Researcher: The target is damage-inducible protein DinB: MKSYFHQLFDYNYYCNKKLIEACSEMKEVSARTAELFSHILNAHHIWNARLNGSEPQYGVWDVHALSDWADIHYENQRASFELITNADDLEKRVGYENSEGRSFSNTLRDILFHILNHSTHHRAQIVAEIRASGAEPPALDYIFYKR

The starting nanobody, numbered sequentially like the target, is: QVQLVESGGGPVEAGGSLRLSCAASGRTDDINAMAWFRQAPGKEREFLSVLNWIVNKTSIADSVKGRFTMSRDPAKITVYLQMNGLKPEDTAVYYCAARVIIGRRPGTDPKAYDDWGQGTQVTVSS

How does it sit?

Modeller: Every structure and outcome here is a computed prediction, not a measurement. CDR3 pairs backbones with the target strand at G95 and E97, while CDR1 hydrogen-bonds to target K92 and G95. In CDR2, I54 rests against target L51, V94 and L108. Framework R72 forms a salt bridge with target D88. Each variant is compared with the template, the best design so far.

Researcher: In CDR3, I102 lies against target R50 and Y96, R104 grazes target E55 and P56, and G107 bonds to target G53's backbone. What's the predicted outcome of I102→L, R104→F and G107→F?

Modeller: An improvement, making this the template. L102 additionally reaches target L51 and V94, F104 covers target I46, R50, P56 and S99, and F107 adds packing on target N52 and G53. Together they probably bury more nonpolar surface.

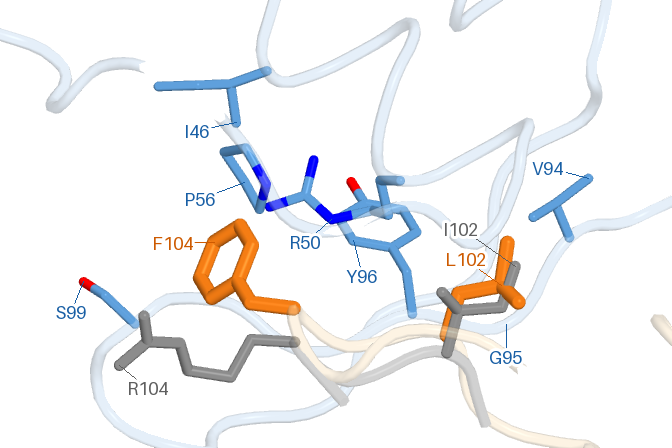
I102→L and R104→F near target R50 and V94, with old side chains gray, new ones orange and target residues blue. Here and below, any dashes link polar atoms that lie close in one sampled model; only those that persist from model to model count as bonds in the text.

Researcher: Binder N52 bonds to target L51's backbone, I54 occupies its hydrophobic patch, and G103 skims target R50 and E97. Could N52→F, I54→Y and G103→E cost some grip?

Modeller: Yes, the predicted grip loosens sharply, and no reliable pose emerges. The two rings may crowd CDR2.

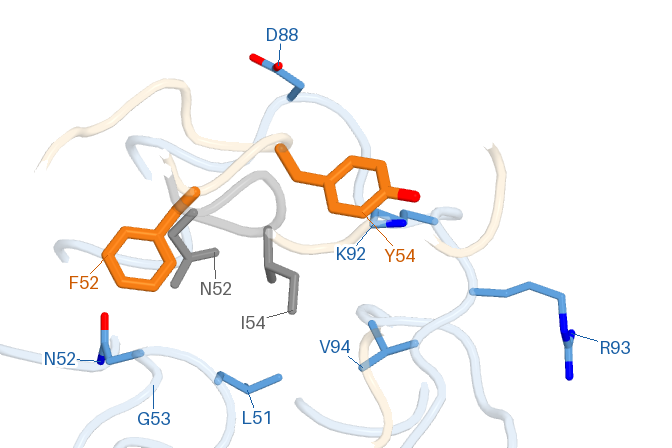
I54→Y and N52→F overlaid on the template's pose, near target L51 and V94.

Researcher: V55 touches target L83, and V101's predecessor, I101, lies along target G95 to E97. Do V55→N and I101→V strengthen, weaken or preserve binding?

Modeller: They strengthen it, by this estimate, and both carry forward. N55 bonds to target N52, while V101 still contacts target Y96 and E97. Binder N56 gains a bond to target N86's backbone, and K57 a salt bridge with target E82, so better polar pairing may explain it.

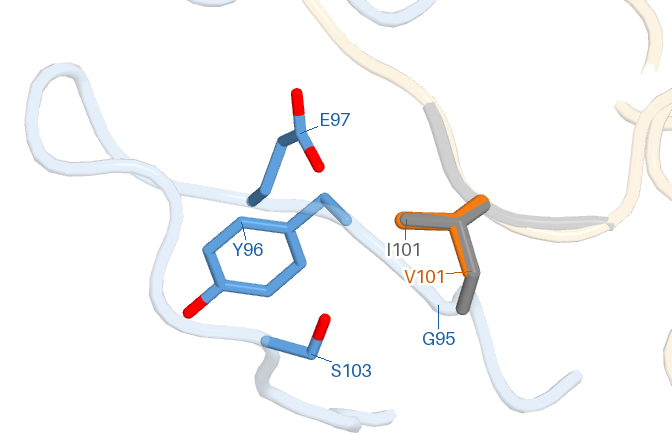
I101→V beside target Y96 and E97.

Researcher: W53 brushes target K92, and K57 pairs with target E82. How does W53→Y with K57→R compare?

Modeller: Its predicted affinity closely matches the template's, so the template stays. Y53 remains peripheral, and arginine keeps the charge and the bridge.

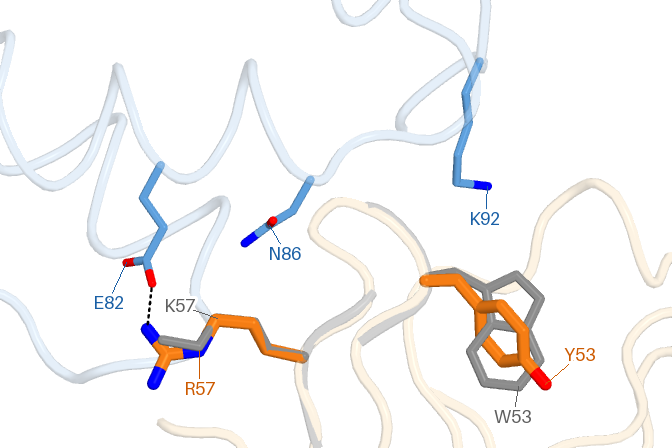
K57→R and W53→Y with target E82 and K92.

Researcher: Would K57→R, at that same bridge, lose grip alongside Y113→M, at a CDR3 position without steady target contact?

Modeller: No, the modelled grip stays the same. R57 only grazes target E82 and N86 here, suggesting the bridge is dispensable. M113 makes no lasting contact.

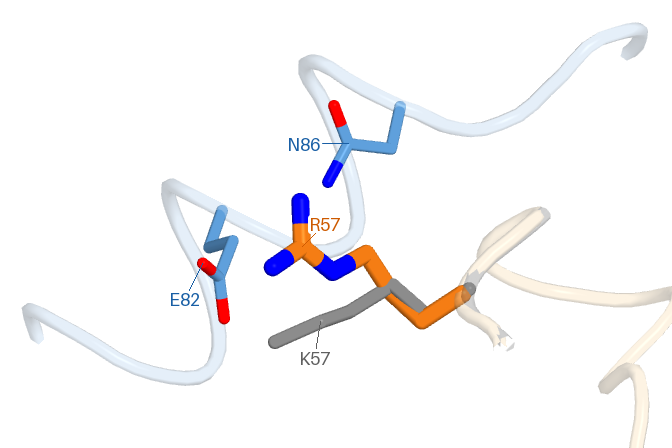
K57→R near target E82 and N86.

Researcher: D29 has a backbone hydrogen bond with target K92. Does D29→S, together with K57→R and Y113→M, gain affinity?

Modeller: No, predicted affinity is unchanged, and none is kept. S29 hardly meets target K92, while R57 bridges to target E82 again.

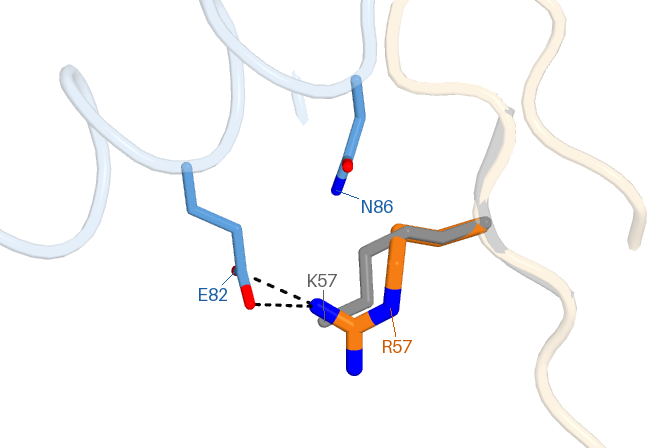
K57→R with target E82 and N86.

Researcher: N32 bonds to target G95's backbone, V100 skims that residue, and F107 holds target N52 and G53. What comes of N32→G, V100→S and F107→S?

Modeller: A large predicted reduction, without a dependable pose. Removing an amide and two hydrophobic side chains together may leave too little support.

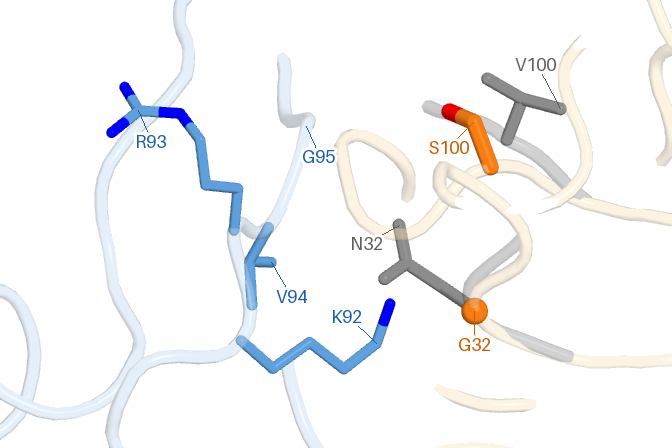
N32→G and V100→S overlaid on the template's pose, near target V94 and G95.

Researcher: D29 bonds to target K92, W53 brushes it, and CDR3's R99 has no steady target partner. Could D29→S, W53→Y and R99→V cost grip?

Modeller: No, the predicted grip tightens, giving a new template. S29 keeps the backbone bond, Y53 stays marginal and V99 makes no steady contact, so the contacts don't explain the gain. Only R99→V is new, but it is never tested alone.

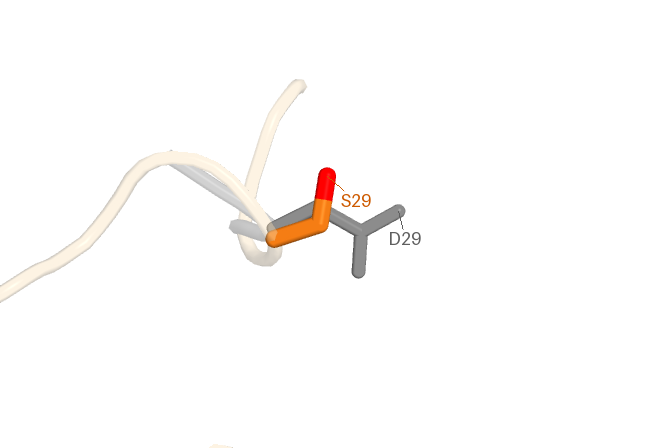
D29→S, with no target residue close enough to draw.

Researcher: Binder N52 bonds to target L51, L102 nestles among target R50, L51, V94 and Y96, and F104 spans target I46, R50, P56, N98 and S99. What's your estimate for N52→H, L102→K and F104→I?

Modeller: Much weaker binding, by this estimate. H52 loses the bond, K102 keeps its backbone pairing but shifts to target G53, and I104 loses steady contact. Lysine probably suits a greasy site beside an arginine poorly.

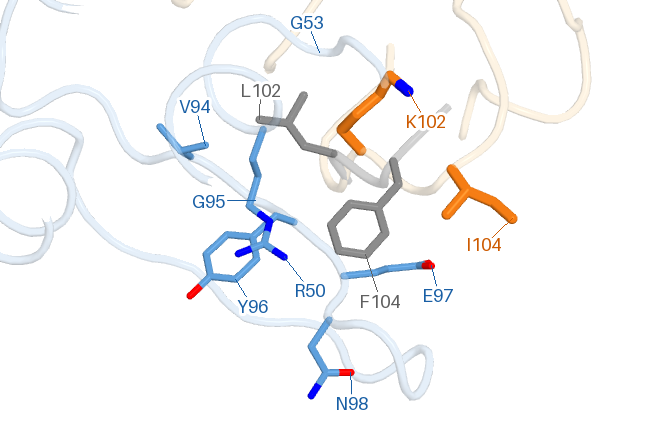
L102→K and F104→I near target R50, G53 and Y96.

Researcher: Binder N32 and N52 bond to the target backbone at G95 and L51, and F107 holds target G53. How do N32→V, N52→Q and F107→H compare?

Modeller: They fall far short of the template in prediction. H107 retains its contacts, but V32 and Q52 lose their bonds. Valine has no polar side chain, and glutamine may be too long.

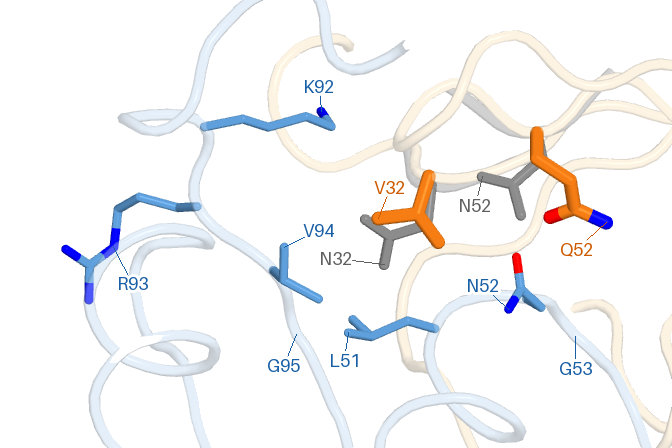
N32→V and N52→Q near target G95 and L51.

Researcher: Binder N52 bonds to target L51, V101 rests on target Y96 and E97, and P106 on target S54 and E55. Would N52→K, V101→S and P106→I lose grip?

Modeller: Yes, the computed grip loosens greatly, leaving no trustworthy pose. Losing the amide, valine's packing or proline's rigidity could each contribute.

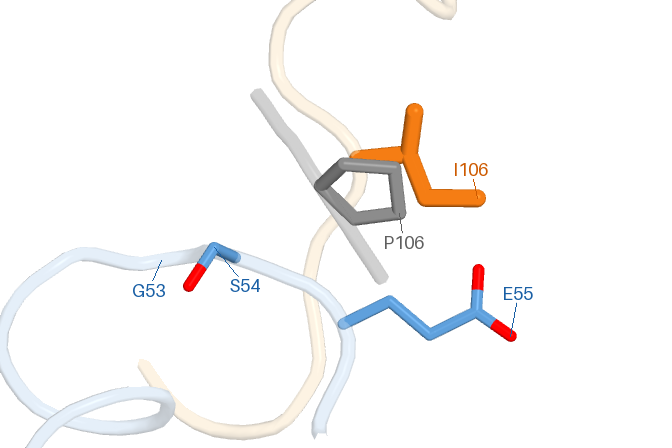
P106→I beside target S54 and E55.

Researcher: I54 sits on target L51, V94 and L108, F104 on the patch around target I46, and F107 on target G53. Do I54→W, F104→E and F107→L gain affinity?

Modeller: No, predicted affinity drops steeply, and the pose is uncertain. Tryptophan may be too bulky, and glutamate too polar for that patch.

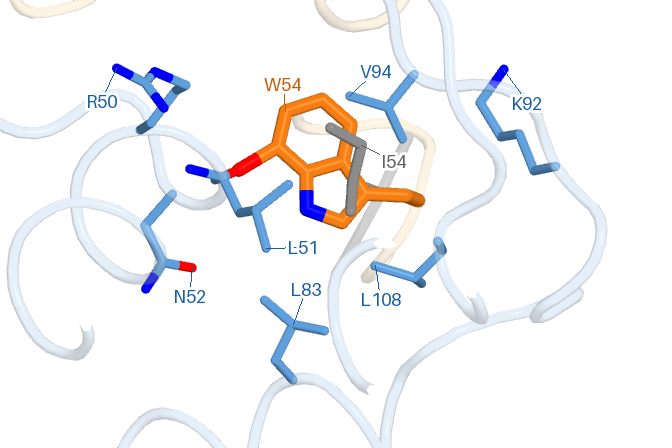
I54→W near target L51, V94 and L108.

Researcher: S29 bonds to target K92, Y53 brushes it, and N32 bonds to target G95. What's the outcome of S29→M, N32→Y and Y53→K?

Modeller: A predicted reduction. Y32 keeps a bond to target G95 and adds packing, but positions 29 and 31 lose their bonds to target K92, and R72 loses its bridge. The ring may displace its neighbours.

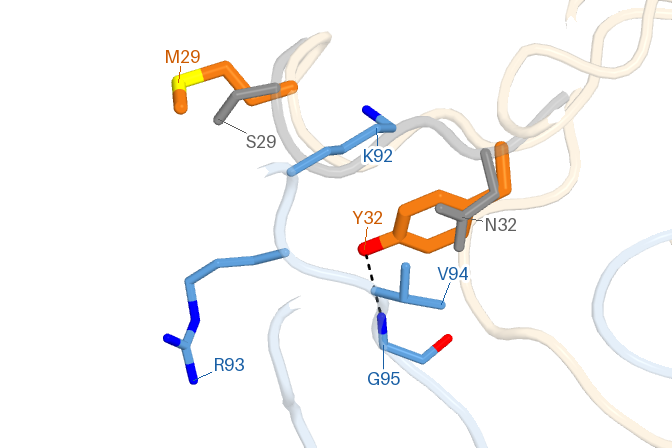
N32→Y and S29→M near target K92 and G95.

Researcher: N55 bonds to target N52, N56 to target N86 and D88, and F104 covers its patch. Could N55→S, N56→V and F104→L cost grip?

Modeller: No, the predicted grip stays as before, and so does the template. S55 touches target L83, V56 lies along target N86 to D88, and L104 still covers target I46, R50 and P56. Packing apparently can replace those bonds.

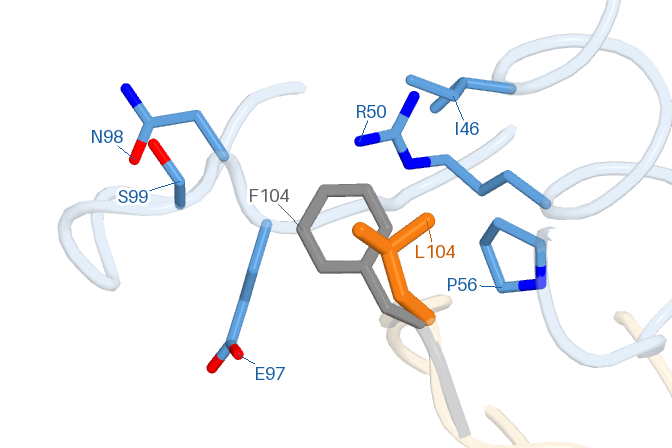
F104→L against target I46, R50 and P56.

Researcher: What's your estimate for N32→S and N52→L, replacing the amides bonded to target G95 and L51?

Modeller: Binding weakens greatly, by this estimate. Both bonds disappear, and I54 slips off target L51. Serine is probably too short, while leucine has asparagine's rough shape without its polarity.

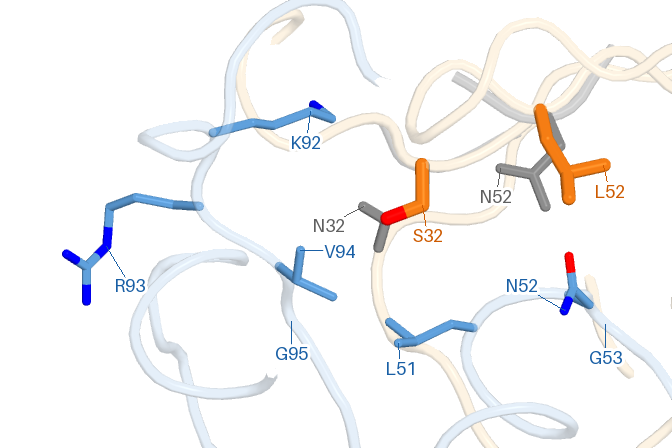
N52→L and N32→S near target L51 and G95.

Researcher: Y53 brushes target K92, and F104 covers the patch from target I46 to S99. How does Y53→A with F104→Y compare?

Modeller: It closely matches the template in prediction and isn't kept. Y104 retains most packing and bonds to target S99's backbone. Position 53 seems not to need a ring.

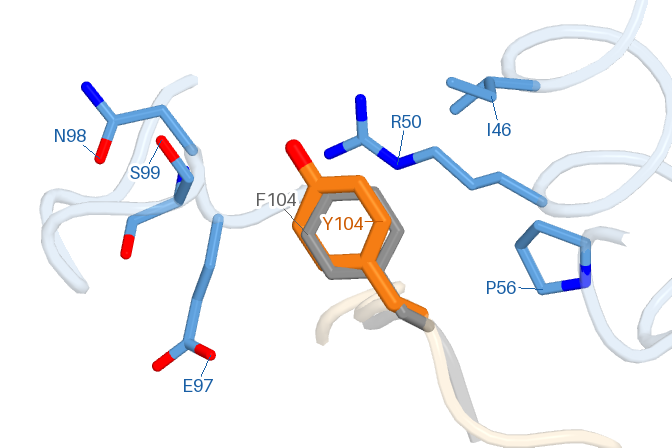
F104→Y near target I46, R50 and S99.

Researcher: L102 fills the site by target L51 and V94, F104 covers its patch, and F107 holds target G53. Would L102→F, F104→H and F107→A lose grip?

Modeller: Yes, the predicted grip loosens. F102 shifts to target G53, H104 trades packing for a bond to target N98's backbone, and A107 loses steady contact. CDR3 probably fits less snugly.

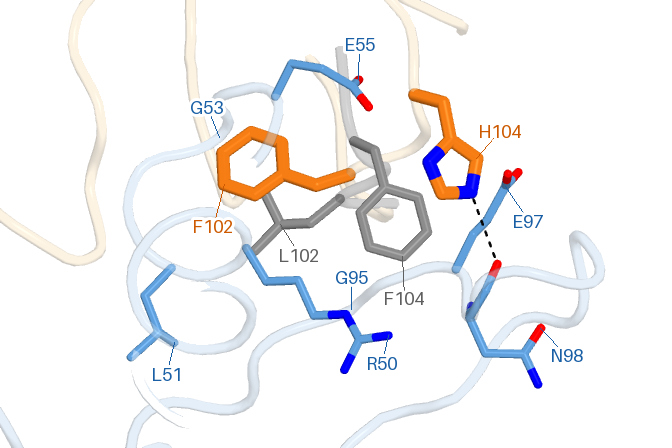
L102→F and F104→H near target R50, G53 and N98.

Researcher: Which design is best overall?

Modeller: The one carrying D29→S, W53→Y, V55→N, R99→V, I101→V, I102→L, R104→F and G107→F. It has a confident modelled interface and far better predicted binding than the start: QVQLVESGGGPVEAGGSLRLSCAASGRTSDINAMAWFRQAPGKEREFLSVLNYINNKTSIADSVKGRFTMSRDPAKITVYLQMNGLKPEDTAVYYCAAVVVLGFRPFTDPKAYDDWGQGTQVTVSS

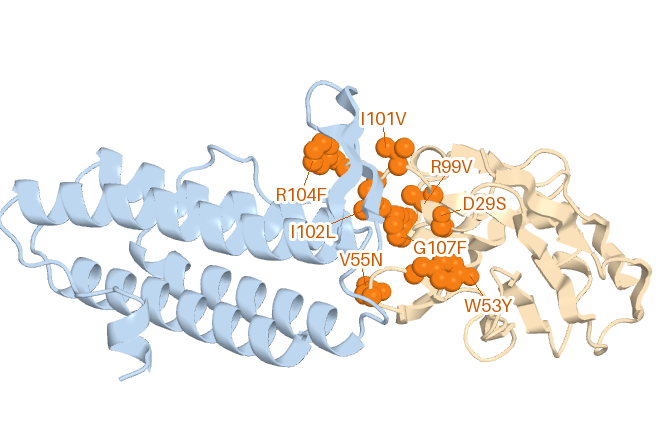
The final complex, target pale blue and binder pale orange, with changed side chains as orange spheres.

Researcher: What does this target want from a binder?

Modeller: The predictions favor CDR3 backbone pairing with target G95 and E97, surrounded by nonpolar packing. That means leucine at binder 102, phenylalanine, tyrosine or leucine at 104, and isoleucine at 54, supported by V101, P106 and F107. They also favor asparagine at binder 32 and 52, bonding to the target backbone. Every variant replacing either fares worse, though always alongside other changes. Binder positions 53, 55, 56 and 57 look more forgiving. With the same caution about combined changes, avoid large rings at 54 and 102, charges at 102 and 104, and small residues at 107.